Engineer: The target is an HTH asnC-type domain-containing protein.

Target sequence: MDSSRFDNVDDIDSRILQILAADPRAPYSEIAAQLEEAGYEMSTEGIRYRVSNLLEMTTVFFLLDPENVSWEIVRIAVEAVDEPGAKDATFDRLAEMRFWHVVRGIGTYDVYAVGMAPTLREIDELVTAIEEYEMVERVDHIVVTDRESNMDDYYMAPEYE

Starting nanobody: EVQLVESGGGLVQPGGSLRLSCAASGFTFSRYFMPWVRQAPGKGLEWVATIDPFGSFTFYVDSVKGRFTISRDNAKKSLYLQMNSLRAEDTAVYYCKRGRGIVGPNVFIILHSGYRGQGTLVTVSS

Structure prediction before any mutation:
Amino acid sequence: MDSSRFDNVDDIDSRILQILAADPRAPYSEIAAQLEEAGYEMSTEGIRYRVSNLLEMTTVFFLLDPENVSWEIVRIAVEAVDEPGAKDATFDRLAEMRFWHVVRGIGTYDVYAVGMAPTLREIDELVTAIEEYEMVERVDHIVVTDRESNMDDYYMAPEYE
Amino acid sequence: EVQLVESGGGLVQPGGSLRLSCAASGFTFSRYFMPWVRQAPGKGLEWVATIDPFGSFTFYVDSVKGRFTISRDNAKKSLYLQMNSLRAEDTAVYYCKRGRGIVGPNVFIILHSGYRGQGTLVTVSS
Repeated sequence: MDSSRFDNVDDIDSRILQILAADPRAPYSEIAAQLEEAGYEMSTEGIRYRVSNLLEMTTVFFLLDPENVSWEIVRIAVEAVDEPGAKDATFDRLAEMRFWHVVRGIGTYDVYAVGMAPTLREIDELVTAIEEYEMVERVDHIVVTDRESNMDDYYMAPEYE
Repeated sequence: EVQLVESGGGLVQPGGSLRLSCAASGFTFSRYFMPWVRQAPGKGLEWVATIDPFGSFTFYVDSVKGRFTISRDNAKKSLYLQMNSLRAEDTAVYYCKRGRGIVGPNVFIILHSGYRGQGTLVTVSS
């Protein structure tokens, strides 16, 4: 068995996973079409083989009807105080909290985070904890109630954590 | 540079317990999903359990639910698997892996591929 293939995903595999994350019922013909748009040519048989291998390397959880789902998704944007080291301290603090993605940036906000929590109360607790940190000037957040595929594009680079 | 080192395996009788550990280095541990996978003799790799970066959500294959508990300590950069009520079918080499989450509108995919350590052997035998 080639352990490097089994232990790693390449660019084509990553693209297939993004397609399946957007539409887990995507037929192989649609996967092929999207890969071709990205500059990858592959037979339907090649796609089937890759999808089969990816299923062995993944666990898929379907998010139930929002009315019955216990998970809430929050996107949080944080501005650090204007002091040396505040951005790093803010980034480190959020990286140790209950977020599964924390990104440092350049722009209006210094740190961006995405988390999931079972209840809105837990989301409020996360936001409050960030607001109470002395290195934080401002926190804005949105709890996701609906989404389009292009909104999810902002989480596109799995190599950047 | 990424390194994962598993430990805590050994020989136990059915019904016994073991606690596996995984020491991580070379990456920001607190940002990654961390799965355990196992390989029984002559079999392919099987996913066992995964924990999210913050330790808030845990996921298990059905065959180990209620018996195994995954946990992590981000300060120590360590991942754990508490295995209770062990059965002969749990005999395998256990590996920790660095995983990633992929979020879609109605799906959450945990990718278990990537770096793994040498593994630690768990043998459940009378």

Analyst: Every complex here is a computed model, so both the contacts and the binding outcomes are predicted rather than measured.

Engineer: Numbering each chain sequentially, what does the binder change S113R do in CDR3?

Analyst: The starting design has no reliable placement on the target, so S113 has no partners to name. With arginine, the variant underperforms in silico. It is no easier to place, which leaves the loss unexplained, and the start remains our template.

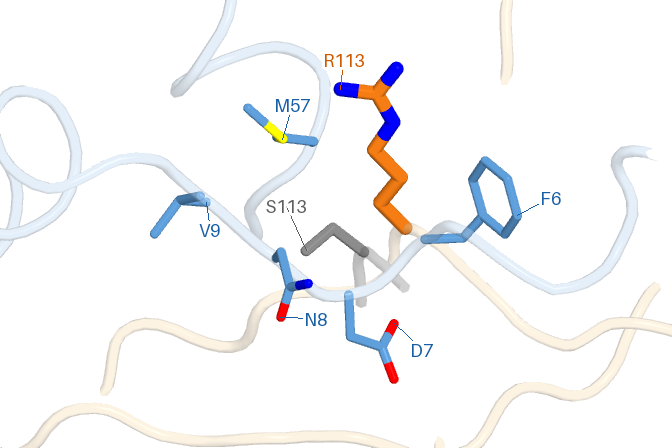
Binder change S113R near target F6, D7 and N8, with the old side chain gray, the new one orange and target residues blue. In every panel, a dashed line is a polar contact in that particular model; the description keeps to bonds found in a majority of the models.

Engineer: What about I110W, in the same loop?

Analyst: The contacts of I110 are likewise uncertain. The modelled interaction gets weaker. Tryptophan adds considerable bulk, but without a settled pose I can't say whether bulk is the problem. I110 stays.

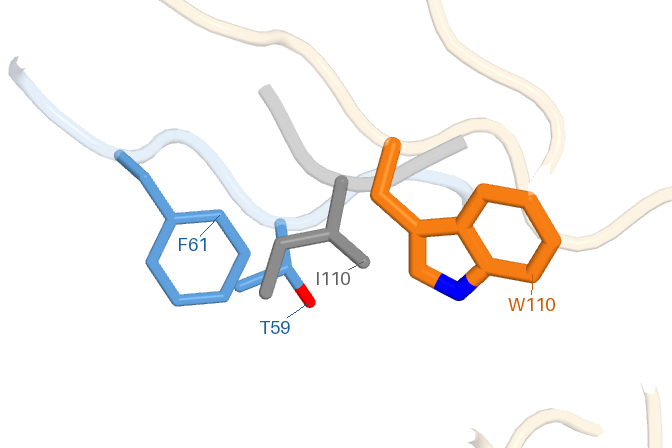
Binder change I110W beside target T59 and F61, with the designs overlaid.

Engineer: And S30W, in CDR1?

Analyst: S30 has no contacts I can trust either. This time the modelled interface improves. The binder takes a definite position, with W30 against target E96. The broad indole ring may cover the glutamate's methylene groups in a way that serine cannot. S30W enters the template.

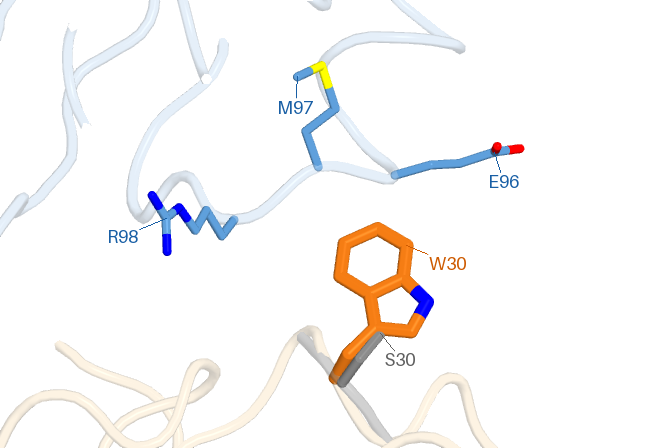
Binder change S30W beside target E96, M97 and R98, with the designs overlaid.

Engineer: Back in CDR3, how does P105R fare?

Analyst: P105 rests on target A22, and its backbone hydrogen-bonds to target R147. The variant is expected to be a weaker binder, and its placement becomes uncertain. Proline probably helps shape the loop, while a flexible, positive arginine could also repel R147. We keep proline.

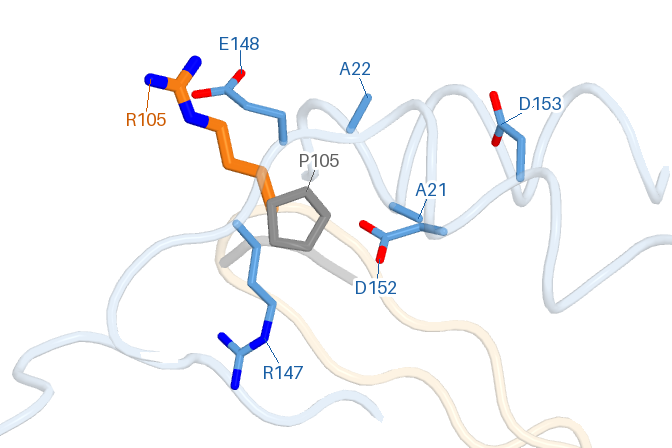
Binder change P105R among target A21, A22, R147 and D152.

Engineer: What happens next door with G104V?

Analyst: G104 only grazes target A21, L63 and R147. With valine, the modelled interface deteriorates sharply, and no dependable pose remains. Such light contacts don't explain so large a loss. The loop may need glycine's small size or its unusual backbone angles, so the template is unchanged.

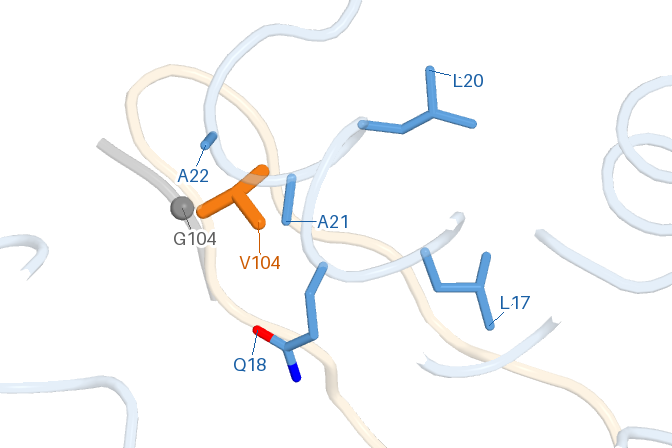
Binder change G104V near target L17, A21 and A22, with the designs overlaid.

Engineer: And G104A, with a smaller side chain?

Analyst: It replaces the same glycine at the edge of target A21, L63 and R147. This variant also underperforms by a wide margin in silico and cannot be placed reliably. Even a methyl group appears to be too much, so valine's branching is unlikely to be the whole explanation. Glycine stays.

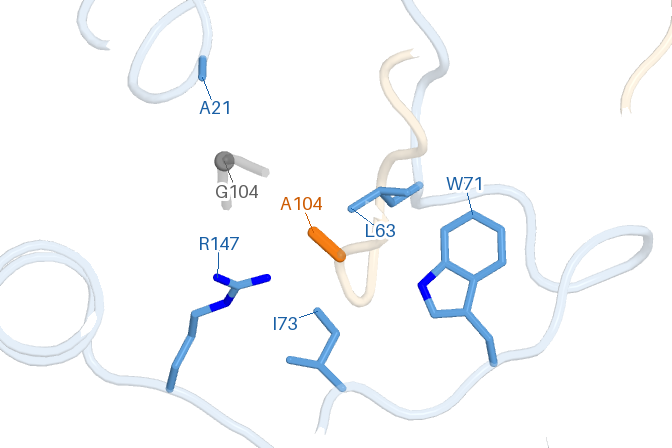
Binder change G104A near target A21, L63 and R147, with the designs overlaid.

Engineer: What does V103F do, one position earlier?

Analyst: V103 lies against W100, on a target strand. The modelled interaction gets stronger with phenylalanine. F103 meets the same tryptophan, while binder F108 loses its contact with it. An aromatic ring at 103 plausibly covers the flat indole better than valine does. V103F joins S30W in the template.

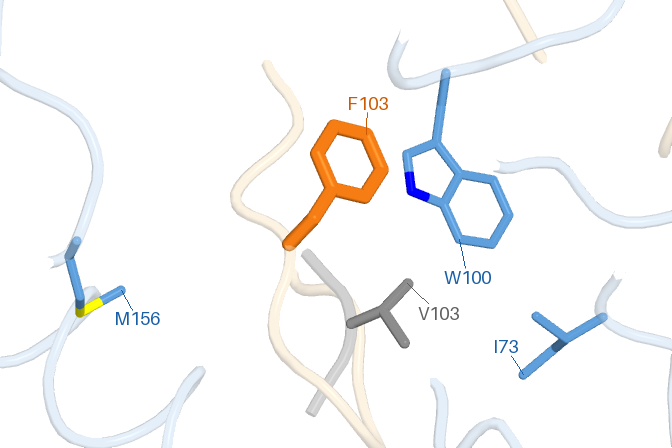
Binder change V103F with target I73, W100 and M156.

Engineer: Further along CDR3, what about H112D?

Analyst: H112 hydrogen-bonds through its backbone to target N8 and to the backbone of target M57. It also packs against M57, and its side chain hydrogen-bonds to target T59. The aspartate variant is expected to be a much weaker binder and has no trustworthy pose. A shorter, negative side chain may be unable to reproduce the packing and the T59 bond. Histidine stays.

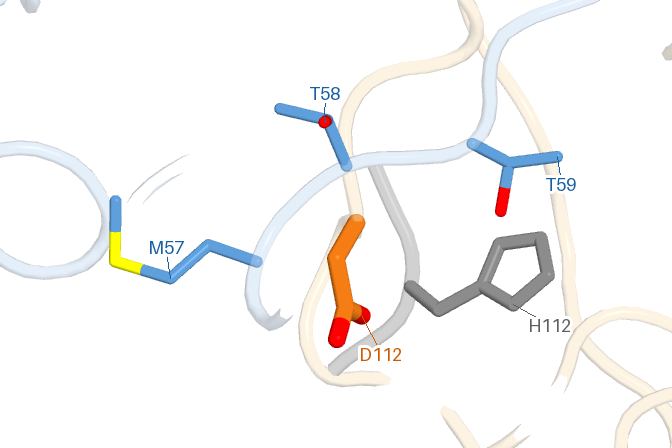
Binder change H112D beside target M57, T58 and T59.

Engineer: How does H112F compare with the template?

Analyst: It starts from the same histidine contacts with target N8, M57 and T59. The modelled interface deteriorates greatly. In a shifted pose, F112 keeps the M57 backbone bond and lies along target M57, T58 and T59, but the hydrogen bonds to N8 and T59 are gone. That suggests a ring without polar atoms is not enough here, and we retain H112.

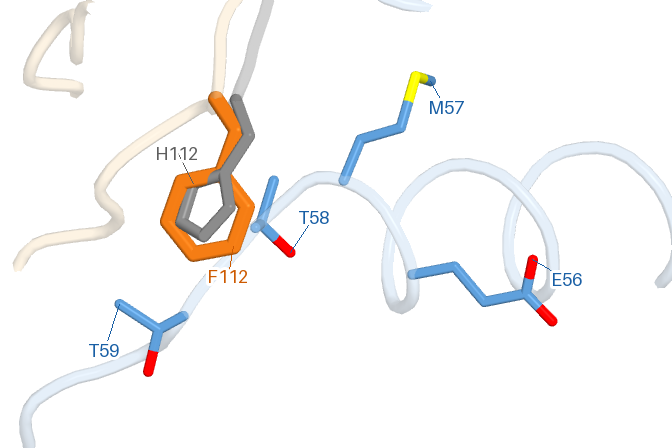
Binder change H112F with target E56, M57, T58 and T59.

Engineer: What comes of N106Y, also in CDR3?

Analyst: N106 pairs its backbone with that of target L63. With tyrosine, the modelled interaction gets far weaker. That bond survives and Y106 reaches target M151, but the binder shifts. Binder Y32 and R100 leave target F6, and framework W47 leaves target F61. Instead, binder L45 and K97 engage F6, and binder V107 touches target V60. The large ring may force a poorer overall fit despite these new contacts. N106 stays.

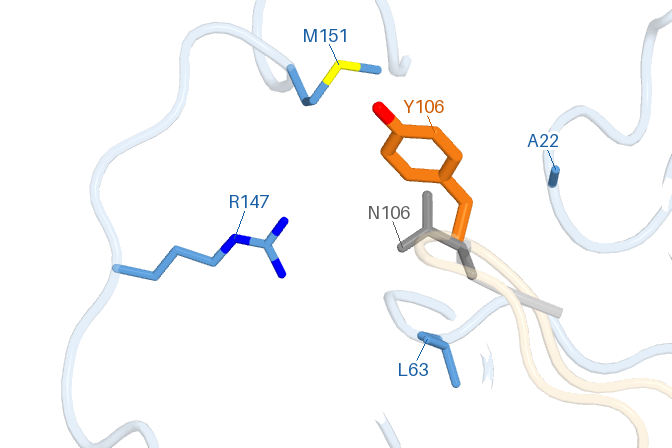
Binder change N106Y among target A22, L63, R147 and M151.

Engineer: Returning to binder position 113, what about S113D?

Analyst: In the current template, S113 sits against F6, in a loop near the target's N-terminus. The variant outperforms the template in silico. D113 still touches F6 and the pose shifts, so the contacts offer no clear cause. Since arginine fared worse here, negative charge may suit the site, although that comparison used an earlier template. S113D is carried forward.

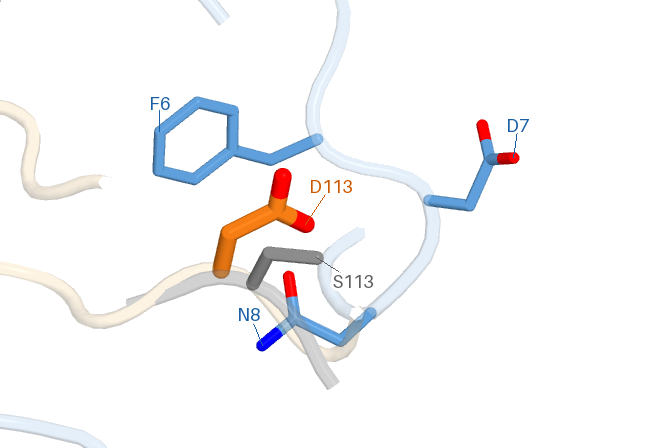
Binder change S113D beside target F6, D7 and N8.

Engineer: With that in place, what does H112R do?

Analyst: H112 still bonds to target N8, M57 and T59 and leans on M57. The variant performs about the same in silico. Arginine preserves those contacts, adds packing against target T58 and bonds to the backbone of target E56, while binder S56 loses a hydrogen bond to target R98. Set beside aspartate and phenylalanine, this suggests the position needs a side chain able to reach T59 and donate a hydrogen bond. The template keeps histidine.

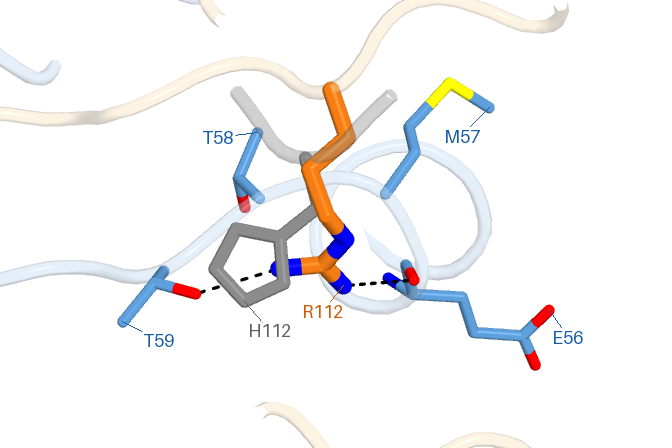
Binder change H112R with target E56, M57, T58 and T59.

Engineer: What about R98F, at the binder's own position 98 in CDR3?

Analyst: That arginine hydrogen-bonds to the backbone of target S3 and rests on target F6. The modelled interface deteriorates with phenylalanine. F98 keeps F6 and touches target R5, as do binder V2 and Y115, while binder F33 meets target W100. The S3 bond is lost, however, and the added packing apparently doesn't compensate. Arginine stays.

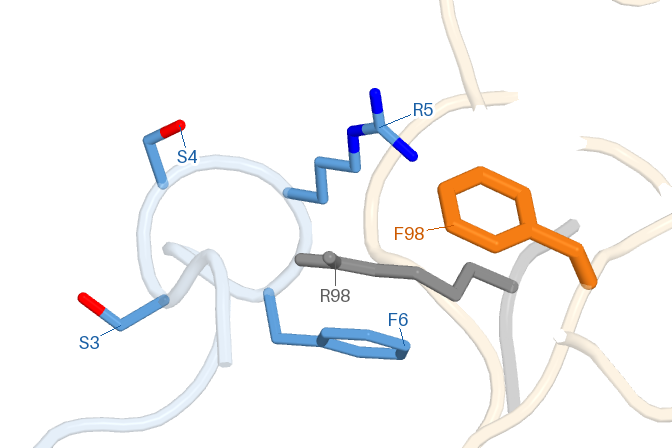
Binder change R98F beside target S3, S4, R5 and F6.

Engineer: How does G104Y fare on this template?

Analyst: G104 now just brushes target A21. The tyrosine variant is expected to be a far weaker binder, with no well-defined placement. Small, branched and aromatic replacements all cost heavily, which points to a tight space or a backbone shape that favors glycine. We keep G104.

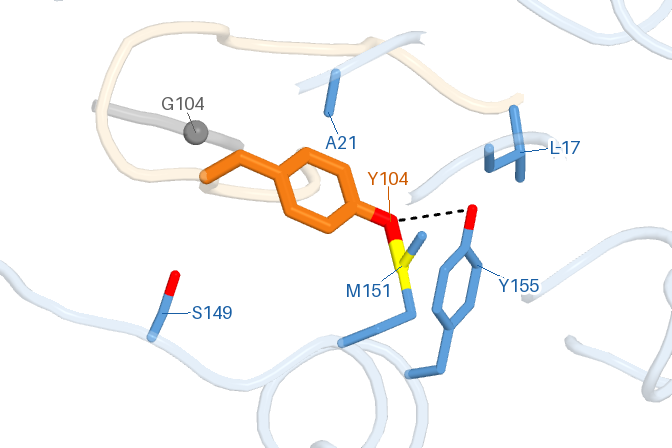
Binder change G104Y among target L17, A21, M151 and Y155.

Engineer: What about two CDR3 changes together, R100L+F108I?

Analyst: Binder R100 touches target F6. Binder F108 pairs its backbone with target F61 and packs against target F61 and L63. With both changes, the modelled interaction gets stronger. L100 keeps F6, while I108 keeps the backbone bond and L63 but gives up packing on F61.

In CDR2, T50 now meets target F61, F57 trades target P118 for S70, and S56 loses its bond to target R98. Binder I102 also leaves target Q18. Leucine may suit the nonpolar F6 ring, and isoleucine may let CDR2 settle differently, but neither change can be credited alone. Both enter the template.

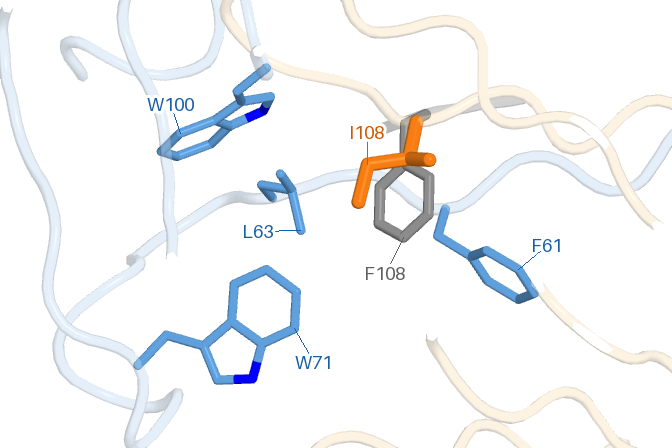
Binder change F108I with target F61, L63, W71 and W100.

Engineer: And V107L, in the same stretch?

Analyst: V107 nestles among target A21, P24 and F62. The modelled interface is essentially as good as before. Leucine holds those contacts and also reaches target V60, so the patch seems to accept a slightly larger aliphatic group without rewarding it. Valine stays.

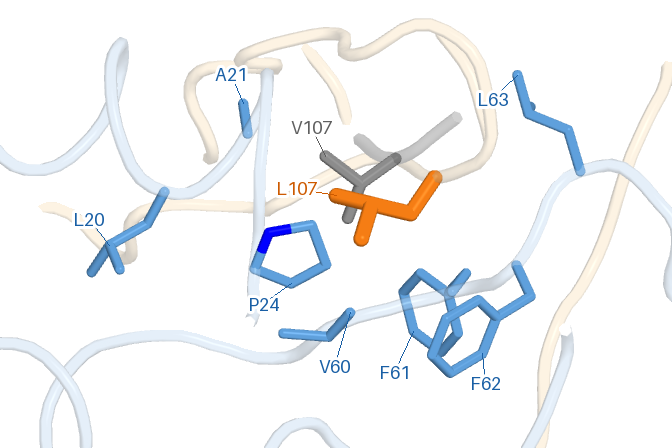
Binder change V107L among target A21, P24, V60 and F62.

Engineer: Which design ranks best overall?

Analyst: The one carrying S30W+R100L+V103F+F108I+S113D. It is expected to be a much stronger binder than the start, though confidence in its predicted interface is only moderate.

Final sequence: EVQLVESGGGLVQPGGSLRLSCAASGFTFWRYFMPWVRQAPGKGLEWVATIDPFGSFTFYVDSVKGRFTISRDNAKKSLYLQMNSLRAEDTAVYYCKRGLGIFGPNVIIILHDGYRGQGTLVTVSS

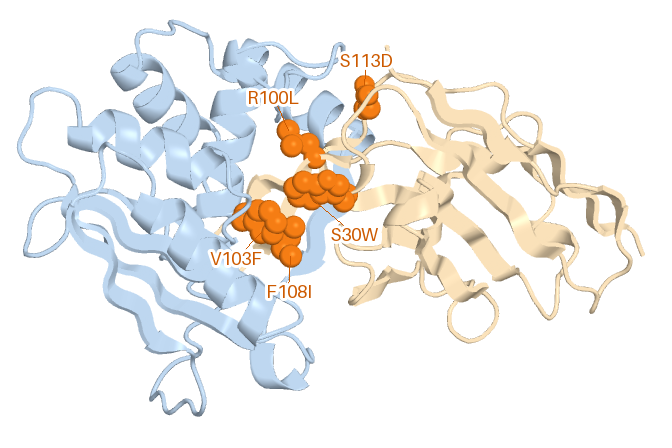
The whole final complex, with the target pale blue, the binder pale orange and side chains that differ from the start as orange spheres.

Engineer: What does this target want from a binder?

Analyst: The predictions favor a CDR3 that runs alongside a target strand, with binder N106, I108, I110 and H112 pairing backbones with target L63, F61, T59 and M57 respectively. Between them, aliphatic V107, I109 and L111 cover a largely nonpolar target surface that includes L17, L20 and A21. Binder W47, T50 and F59 meet target F61, while binder Y32, R98, L100 and D113 gather around target F6.

On the binder, the models prefer an aromatic ring at 103 against target W100, glycine at 104, proline at 105, a hydrogen-bond donor such as histidine or arginine at 112, aspartate at 113, and L100 with I108 as a pair. Tryptophan at 30 is favored when introduced, though it shows no contact in the final interface.

They disfavor adding a side chain at 104, and also phenylalanine at 98, arginine at 105 or 113, tyrosine at 106, tryptophan at 110, and aspartate or phenylalanine at 112. Extra contacts alone do not bring stronger predicted binding, especially when they come at the cost of existing hydrogen bonds or packing.